The binder covered a largely helical surface of its target, a bacterial addiction module antidote protein of the HigA family. This patch mixed acidic and small hydrophobic side chains with a polar loop and a tryptophan-bearing helix.

Target sequence: MTRMHNPPHPGETLREDVLPALGLNVTAAAEQLRVTRAALSRVLNGRAAISPEMALRIEGWLGIENGGRADTWLSQQAAYDLWKARKAGAPKVTKASIAQSTSAA

The binder was a nanobody, starting from this sequence: QVQLQESGGGLVQAGGSLRLSCAASGYTYSINYTGWYRQAPGKEREFVAAIFRSGSTSYADSVKGRFTISRDNAKNTVYLQMNSLKPEDTAVYYCAALASIGGLFARYWGQGTQVTVSS

Modelled complex:
């Protein structure tokens, strides 16, 4: 087993898996999702993130059992964003002091 | 993990039929849909047919009316019945599944099975 080191942008999943499986082009998919073709195209090409609103549109579009769960789409976006951020270098921070948490509360 | 194993490919004369099978094992409950794709020499891989967890199906225009996708949930197997085969259907056929595991998507591919349609 290998862990995914470079998670795909969720737009790639839409472009490579979902649209073909539905037999839809970008224009038809945008119409069904009730978004502009330009807005959908930006997501498909990884130029825009999947917003919570878009995730809810996808959930209604596909249904939960067919891979439409909104939280899965948002989690995939977060995984991609975190991978990209790590590649750019983690911010420098001061480590929190846990020994004085006074957990006696 | 999900593992996919294709079978049923072979050589057939034009007008003939073949049935491809895609047996899934592992975390099969996580599969959102299973699809068939094909790739002919020198061409890009193209979508053929898909069946969703709900039972809904979809087909590429080039195969509608000739190919039928179906599923046997007890065997975790998806079938592609290919009728009225043409030389243009010659390709390596792959099954693929899109699953949701650990709150993320995972895509799995079989190794492919050759279908050759002679004129």
């Amino acid at each position: 087993m290998t862990r995914m080191h470079n998670p795909p942008h969720p737009g790639e999943t839409l472009r490579e898996d979902v649209l073909p499986a539905l037999g839809l082009n970008v224009t038809a998919a945008a119409e069904q999702l009730r978004v502009t073709r330009a807005a959908l195209s930006r997501v498909l090409n990884g130029r825009a993130a999947i917003s919570p609103e878009m995730a809810l549109r996808i959930e209604g579009w596909l249904g939960i059992e067919n891979g439409g769960r909104a939280d899965t789409w948002l989690s995939q976006q977060a995984a991609y964003d975190l991978w990209k951020a790590r590649k750019a270098g983690a911010p420098k921070v001061t480590k929190a002091s846990i020994a004085q948490s006074t957990s006696a509360a | 993990q999900v593992q996919l194993q294709e079978s049923g490919g072979g050589l057939v004369q034009a007008g003939g039929s073949l049935r491809l099978s895609c047996a899934a094992s592992g975390y099969t409950y996580s599969i959102n849909y299973t699809g068939w794709y094909r790739q002919a020499p020198g061409k890009e891989r193209e979508f053929v047919a898909a069946i969703f967890r709900s039972g809904s199906t979809s087909y590429a225009d080039s195969v509608k009316g000739r190919f039928t996708i179906s599923r046997d949930n007890a065997k975790n197997t998806v079938y592609l019945q290919m009728n009225s085969l043409k030389p243009e259907d010659t390709a390596v056929y792959y099954c693929a599944a899109l699953a949701s595991i650990g709150g993320l998507f995972a895509r799995y591919w079989g190794q492919g099975t050759q279908v050759t349609v002679s004129s």

Numbering is sequential along each chain and follows no antibody scheme. All structures and binding outcomes here were predicted by computer, and none was measured.

The first candidate changed binder phenylalanine 105 to leucine, which lowered predicted affinity relative to the starting design. In CDR3, Phe105 had rested against the target's Thr13, Thr72, Trp73 and Gln76. Leucine kept Thr72, Trp73 and a backbone hydrogen bond to Gln76, but no longer packed against Thr13 or Gln76, and binder Leu98 lost target Asp17. The smaller side chain apparently could not span the site.

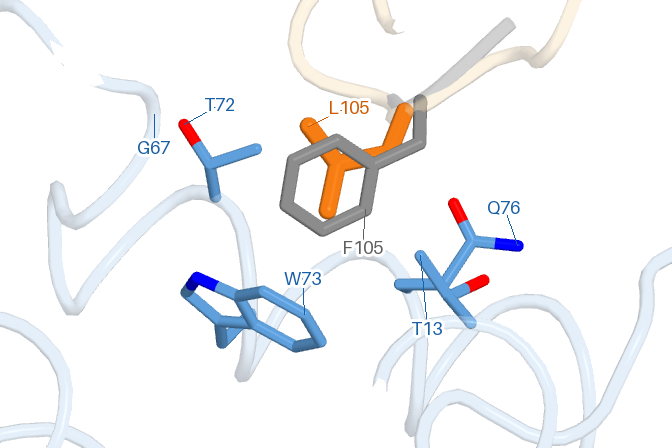
Phenylalanine 105 to leucine, with the old side chain in gray, the new one in orange, and target Thr13, Thr72, Trp73 and Gln76 in blue. These views use one predicted model apiece and draw its polar contacts as dashes; the text goes by what most predictions agree on, which may be fewer bonds.

The variant with asparagine 32 to serine and serine 58 to asparagine was predicted to bind about as well as the start. In CDR1, Ser32 kept the hydrogen bond to the backbone of target Gly67 but stopped packing against that residue. In CDR2, Asn58 traded a hydrogen bond to the backbone of target Ala21 for packing against Ala21 and Leu22. The substitutions may have been neutral or may have cancelled out, and the pair was not kept.

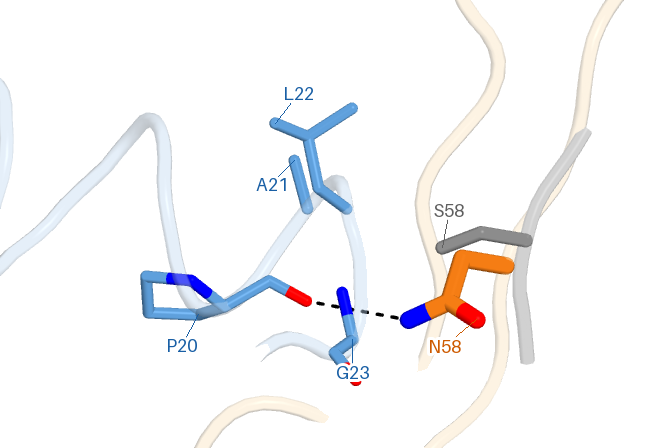
Serine 58 to asparagine, beside target Pro20, Ala21, Leu22 and Gly23.

Carrying phenylalanine 105 to glutamine, the nanobody was modelled as a far weaker binder than the start. Glutamine touched target Thr72 and Trp73 and hydrogen-bonded to Gln76, but lost Thr13. Binder Arg53 also lost its backbone hydrogen bond to target Asn66, and binder Leu98 its contact with Asp17. A polar amide seemed an even poorer replacement for the ring than leucine.

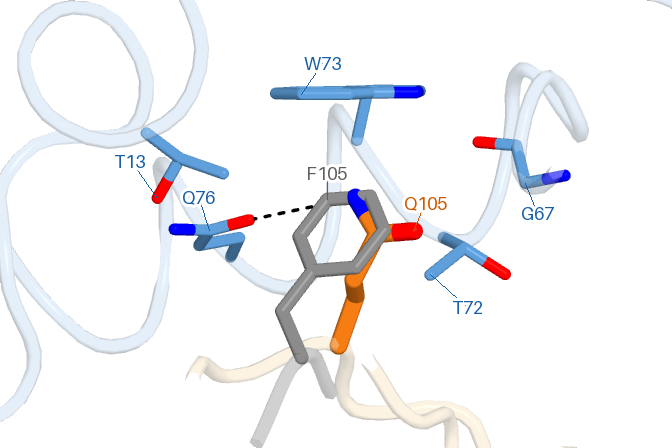
Phenylalanine 105 to glutamine, among target Thr13, Thr72, Trp73 and Gln76.

Changing serine 58 to valine and arginine 107 to methionine severely impaired predicted binding. Ser58 had hydrogen-bonded to the backbone of target Ala21, and Arg107 in CDR3 had formed a salt bridge with target Asp17. Neither hydrophobic replacement offered that chemistry, but the complex could not be modelled reliably, and the cost of each remained unknown.

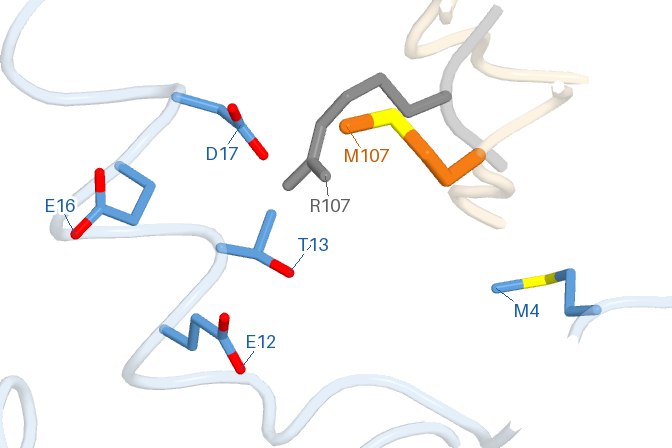
Arginine 107 to methionine, near target Thr13, Glu16 and Asp17.

According to the structural model, serine 54 to arginine with phenylalanine 105 to glutamine greatly decreased binding. Ser54 in CDR2 had lain against target Glu65 and hydrogen-bonded to Asn66. No trustworthy placement emerged to show what arginine did there, and the glutamine, already damaging alone, may have been enough to explain the result.

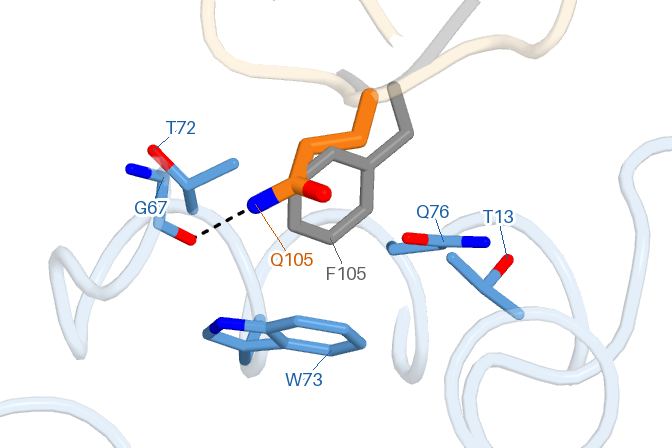
Phenylalanine 105 to glutamine, with target Thr13, Gly67, Thr72, Trp73 and Gln76.

A candidate combining asparagine 32 to tyrosine with phenylalanine 105 to glycine was compared with the start, and its predicted binding was judged far worse. Its position on the target was uncertain. Glycine removed the ring that had met target Thr13 and Trp73, a plausible cause, although tyrosine might also have crowded target Asn66 and Gly67.

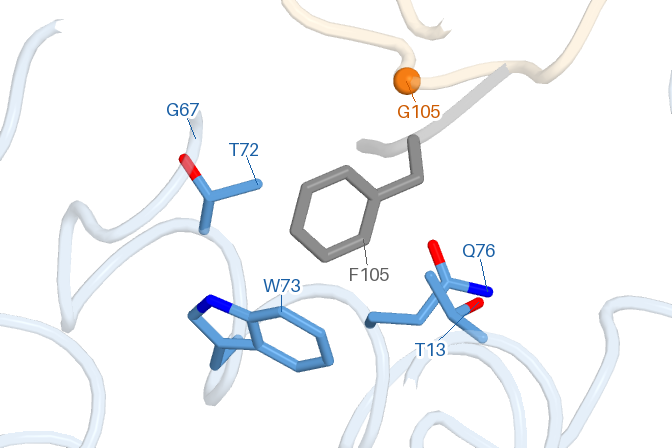
Phenylalanine 105 to glycine, laid onto the earlier design's pose, near target Thr13, Thr72, Trp73 and Gln76.

With the start still the baseline, asparagine 32 to glutamate and serine 100 to leucine lowered computed affinity. Glu32 only grazed target Gly67, giving up asparagine's packing and hydrogen bond, while binder Arg53 lost its hold on target Glu65 and Asn66. In CDR3, Leu100 hardly reached target Thr72, much like the serine before it. The losses pointed toward position 32, perhaps because an acid was unwelcome near target Glu65, but neither substitution was tested alone.

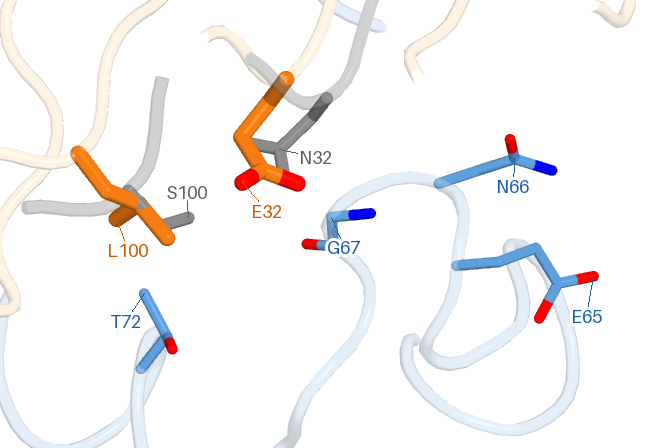
Asparagine 32 to glutamate and serine 100 to leucine, with target Glu65, Asn66, Gly67 and Thr72.

The variant with serine 56 to methionine and phenylalanine 105 to glutamine was expected to bind worse than the start. Ser56 in CDR2 had made no consistent contact, whereas methionine brushed target Leu22 and Asn66. Gln105 again missed target Thr13, and binder Leu98 again left Asp17. The drop was smaller than with glutamine alone, so methionine may have compensated in part, though its faint contacts hardly explained how.

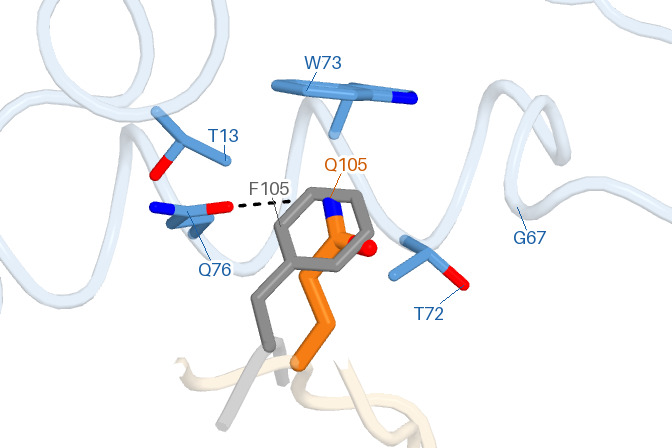
Phenylalanine 105 to glutamine, shown against target Thr13, Thr72, Trp73 and Gln76.

Carrying tyrosine 33 to leucine and arginine 107 to histidine, the nanobody was predicted to be a stronger binder, and it became the best design so far. Tyr33 in CDR1 had hydrogen-bonded to the backbone of target Asp17 and Val18 and lain against Asp17 and Ala21. Leucine kept only Ala21. His107 still touched target Asp17, with a hydrogen bond replacing the salt bridge. These sparser contacts did not explain the gain, which could not be assigned to either substitution.

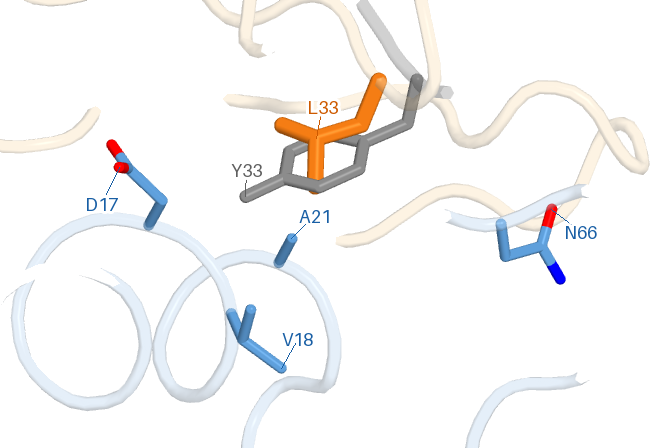
Tyrosine 33 to leucine, beside target Asp17, Val18, Ala21 and Asn66.

On that new background, serine 58 to asparagine improved predicted binding and was carried forward. The serine's hydrogen bond had by then shifted to the backbone of target Pro20. Asparagine preserved it and added packing against Leu22, so its extra reach probably helped. Its earlier appearance had brought no gain, perhaps because Ser32 masked the benefit or because the benefit depended on the new background.

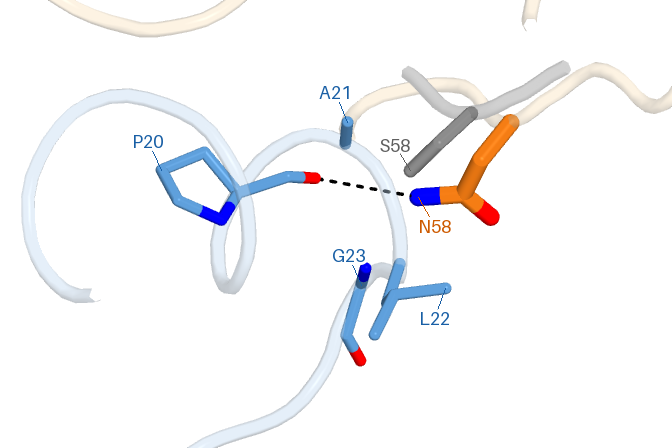
Serine 58 to asparagine, with target Pro20, Ala21, Leu22 and Gly23.

In the model, phenylalanine 52 to alanine with serine 54 to histidine sharply decreased binding relative to the best design so far. Phe52 in CDR2 had bridged target Ala21, Leu22 and Asn66, and Ser54 had hydrogen-bonded to Asn66. The candidate could not be placed with confidence. Removing the ring probably left a gap, and histidine may have fitted poorly against the loop.

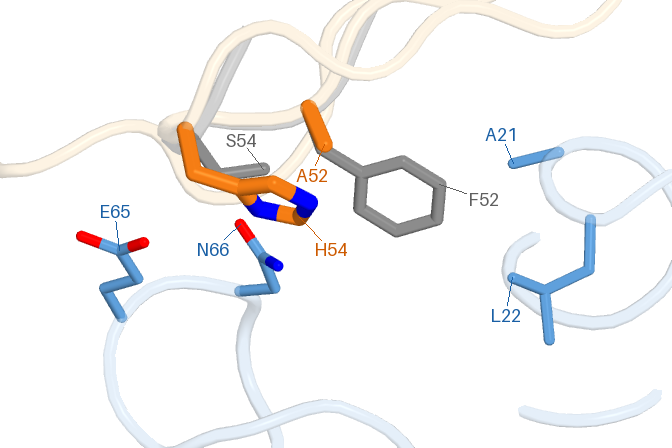
Phenylalanine 52 to alanine and serine 54 to histidine, laid onto the earlier design's pose, with target Ala21, Leu22, Glu65 and Asn66.

When asparagine 58 to valine with leucine 104 to phenylalanine was assessed against the best design so far, its computed binding came out far worse. Valine still touched target Leu22 but could not hydrogen-bond to Pro20. In CDR3, Phe104 added target Met4 and Gln76 to leucine's contacts with Ser75 and Ala79, yet binder Phe105 stopped packing against Gln76 and binder Phe52 lost Ala21. The new contacts may have come at the expense of more useful ones.

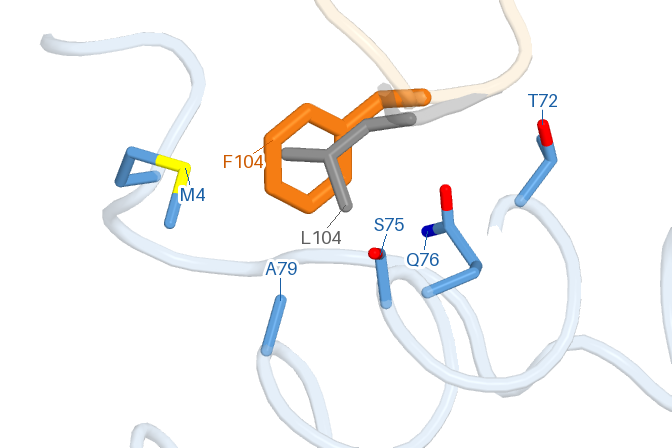
Leucine 104 to phenylalanine, near target Met4, Ser75, Gln76 and Ala79.

Against the same baseline, phenylalanine 52 to tryptophan and serine 100 to threonine raised predicted affinity, and both were kept. Trp52 retained target Ala21, Leu22 and Asn66, reached Val18, and hydrogen-bonded to the Ala21 backbone, which an indole can do and a phenyl ring cannot. Thr100 settled against target Thr72, which serine had only skimmed, while binder His107 stopped packing against Asp17. Either substitution could have contributed by filling space at the interface.

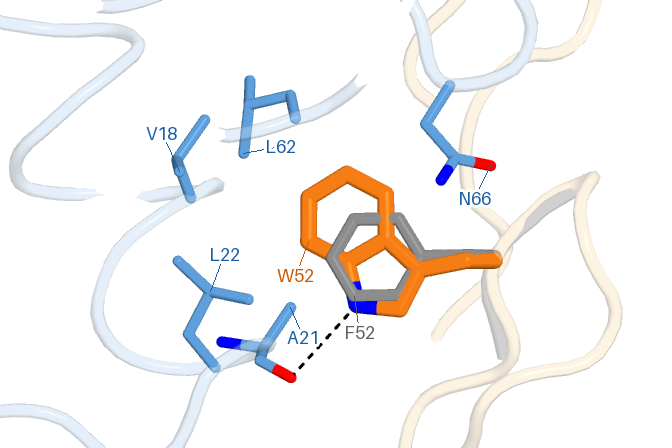
Phenylalanine 52 to tryptophan, among target Val18, Ala21, Leu22, Leu62 and Asn66.

The variant with leucine 98 to isoleucine and phenylalanine 105 to tryptophan was predicted to bind far worse than this new best design. In CDR3, Ile98 touched target Asp17 instead of Thr13. Trp105 gained target Val18 and Gly67, including a hydrogen bond to the Gly67 backbone, and kept its backbone bond to Gln76 but lost the packing there. The contacts did not readily explain so large a fall, though the bigger ring or isoleucine's different branching may have strained the fit.

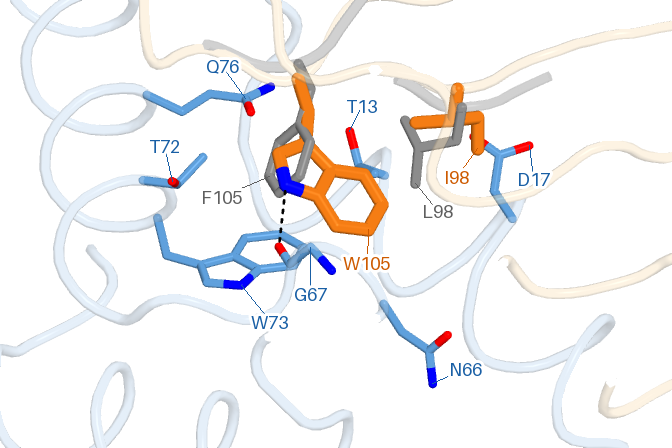
Phenylalanine 105 to tryptophan and leucine 98 to isoleucine, with target Thr13, Asp17, Gly67, Trp73 and Gln76.

With serine 54 to tyrosine and leucine 104 to tryptophan, the nanobody was expected to be a much weaker binder than the best design so far. Tyr54 lost target Glu65 and the hydrogen bonds to Asn66, which it merely brushed. Trp104 kept target Ala79 but exchanged Ser75 for Gln76. Binder Trp52 also lost Val18 and its bond to Ala21, suggesting that added bulk at one or both sites had unseated CDR2.

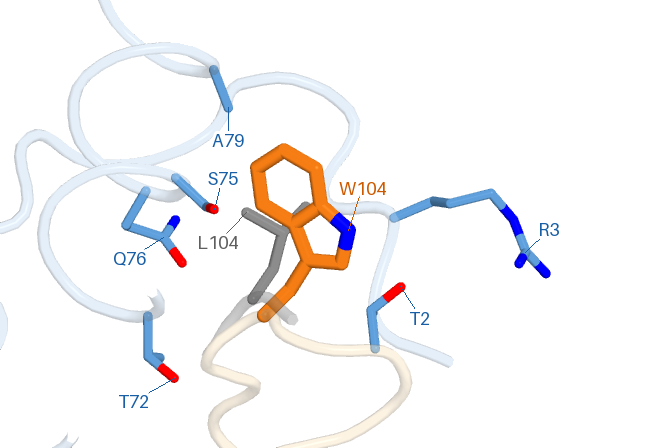
Leucine 104 to tryptophan, near target Thr72, Ser75, Gln76 and Ala79.

Changing phenylalanine 105 to proline greatly impaired modelled binding, leaving the best design so far unchanged. Proline touched target Thr72 and Gln76 but reached neither Thr13 nor Trp73. The backbone hydrogen bond to Gln76 also disappeared, consistent with proline's constrained backbone and lack of an amide hydrogen.

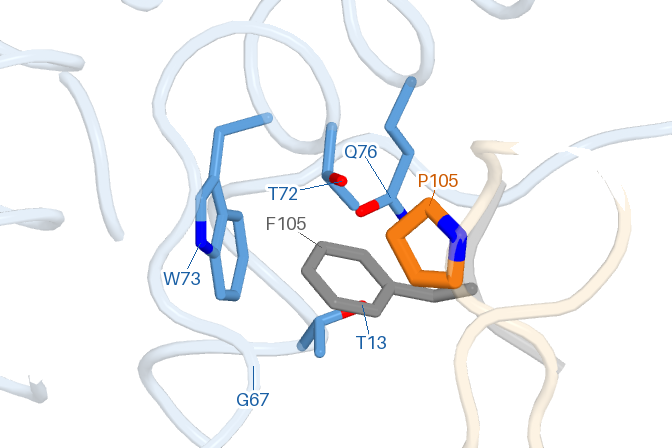
Phenylalanine 105 to proline, among target Thr13, Thr72, Trp73 and Gln76.

The best design overall carried tyrosine 33 to leucine, phenylalanine 52 to tryptophan, serine 58 to asparagine, serine 100 to threonine and arginine 107 to histidine. It ranked far above the start in predicted binding, and its interface was modelled with confidence.

Final sequence: QVQLQESGGGLVQAGGSLRLSCAASGYTYSINLTGWYRQAPGKEREFVAAIWRSGSTNYADSVKGRFTISRDNAKNTVYLQMNSLKPEDTAVYYCAALATIGGLFAHYWGQGTQVTVSS

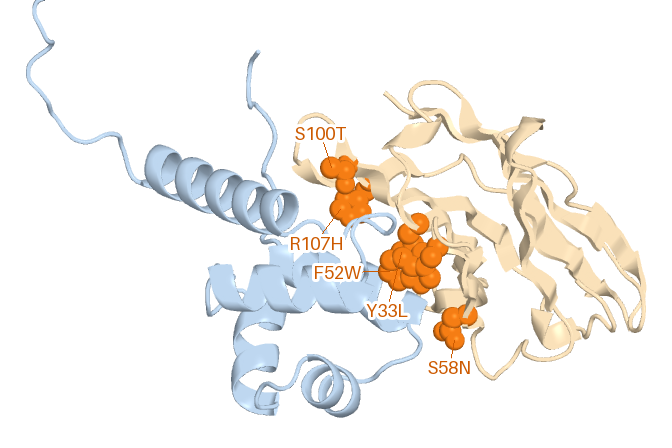
The whole final complex, with the target in pale blue, the binder in pale orange and the side chains that differ from the start as orange spheres.

For this target, the predictions favored two aromatic anchors on the binder: Phe105 against target Thr13, Thr72, Trp73 and Gln76, and Trp52 across target Val18, Ala21, Leu22 and Asn66. Around them, they favored compact polar side chains, with binder Asn32 and Ser54 against the target loop from Glu65 to Gly67, Asn58 bonded to the backbone of target Pro20, and Thr100 against target Thr72. Binder Leu33 and His107 were preferred as a pair near target Asp17, and leucines at 98 and 104 supplied modest hydrophobic packing.

The predictions most clearly disfavored replacing Phe105 with a smaller or polar residue. Evidence from paired substitutions also argued, less firmly, against bulky residues at binder positions 54 and 104, glutamate or tyrosine at 32, alanine at 52, valine at 58, isoleucine at 98, tryptophan at 105, and a side chain at 107 that offered target Asp17 no polar partner.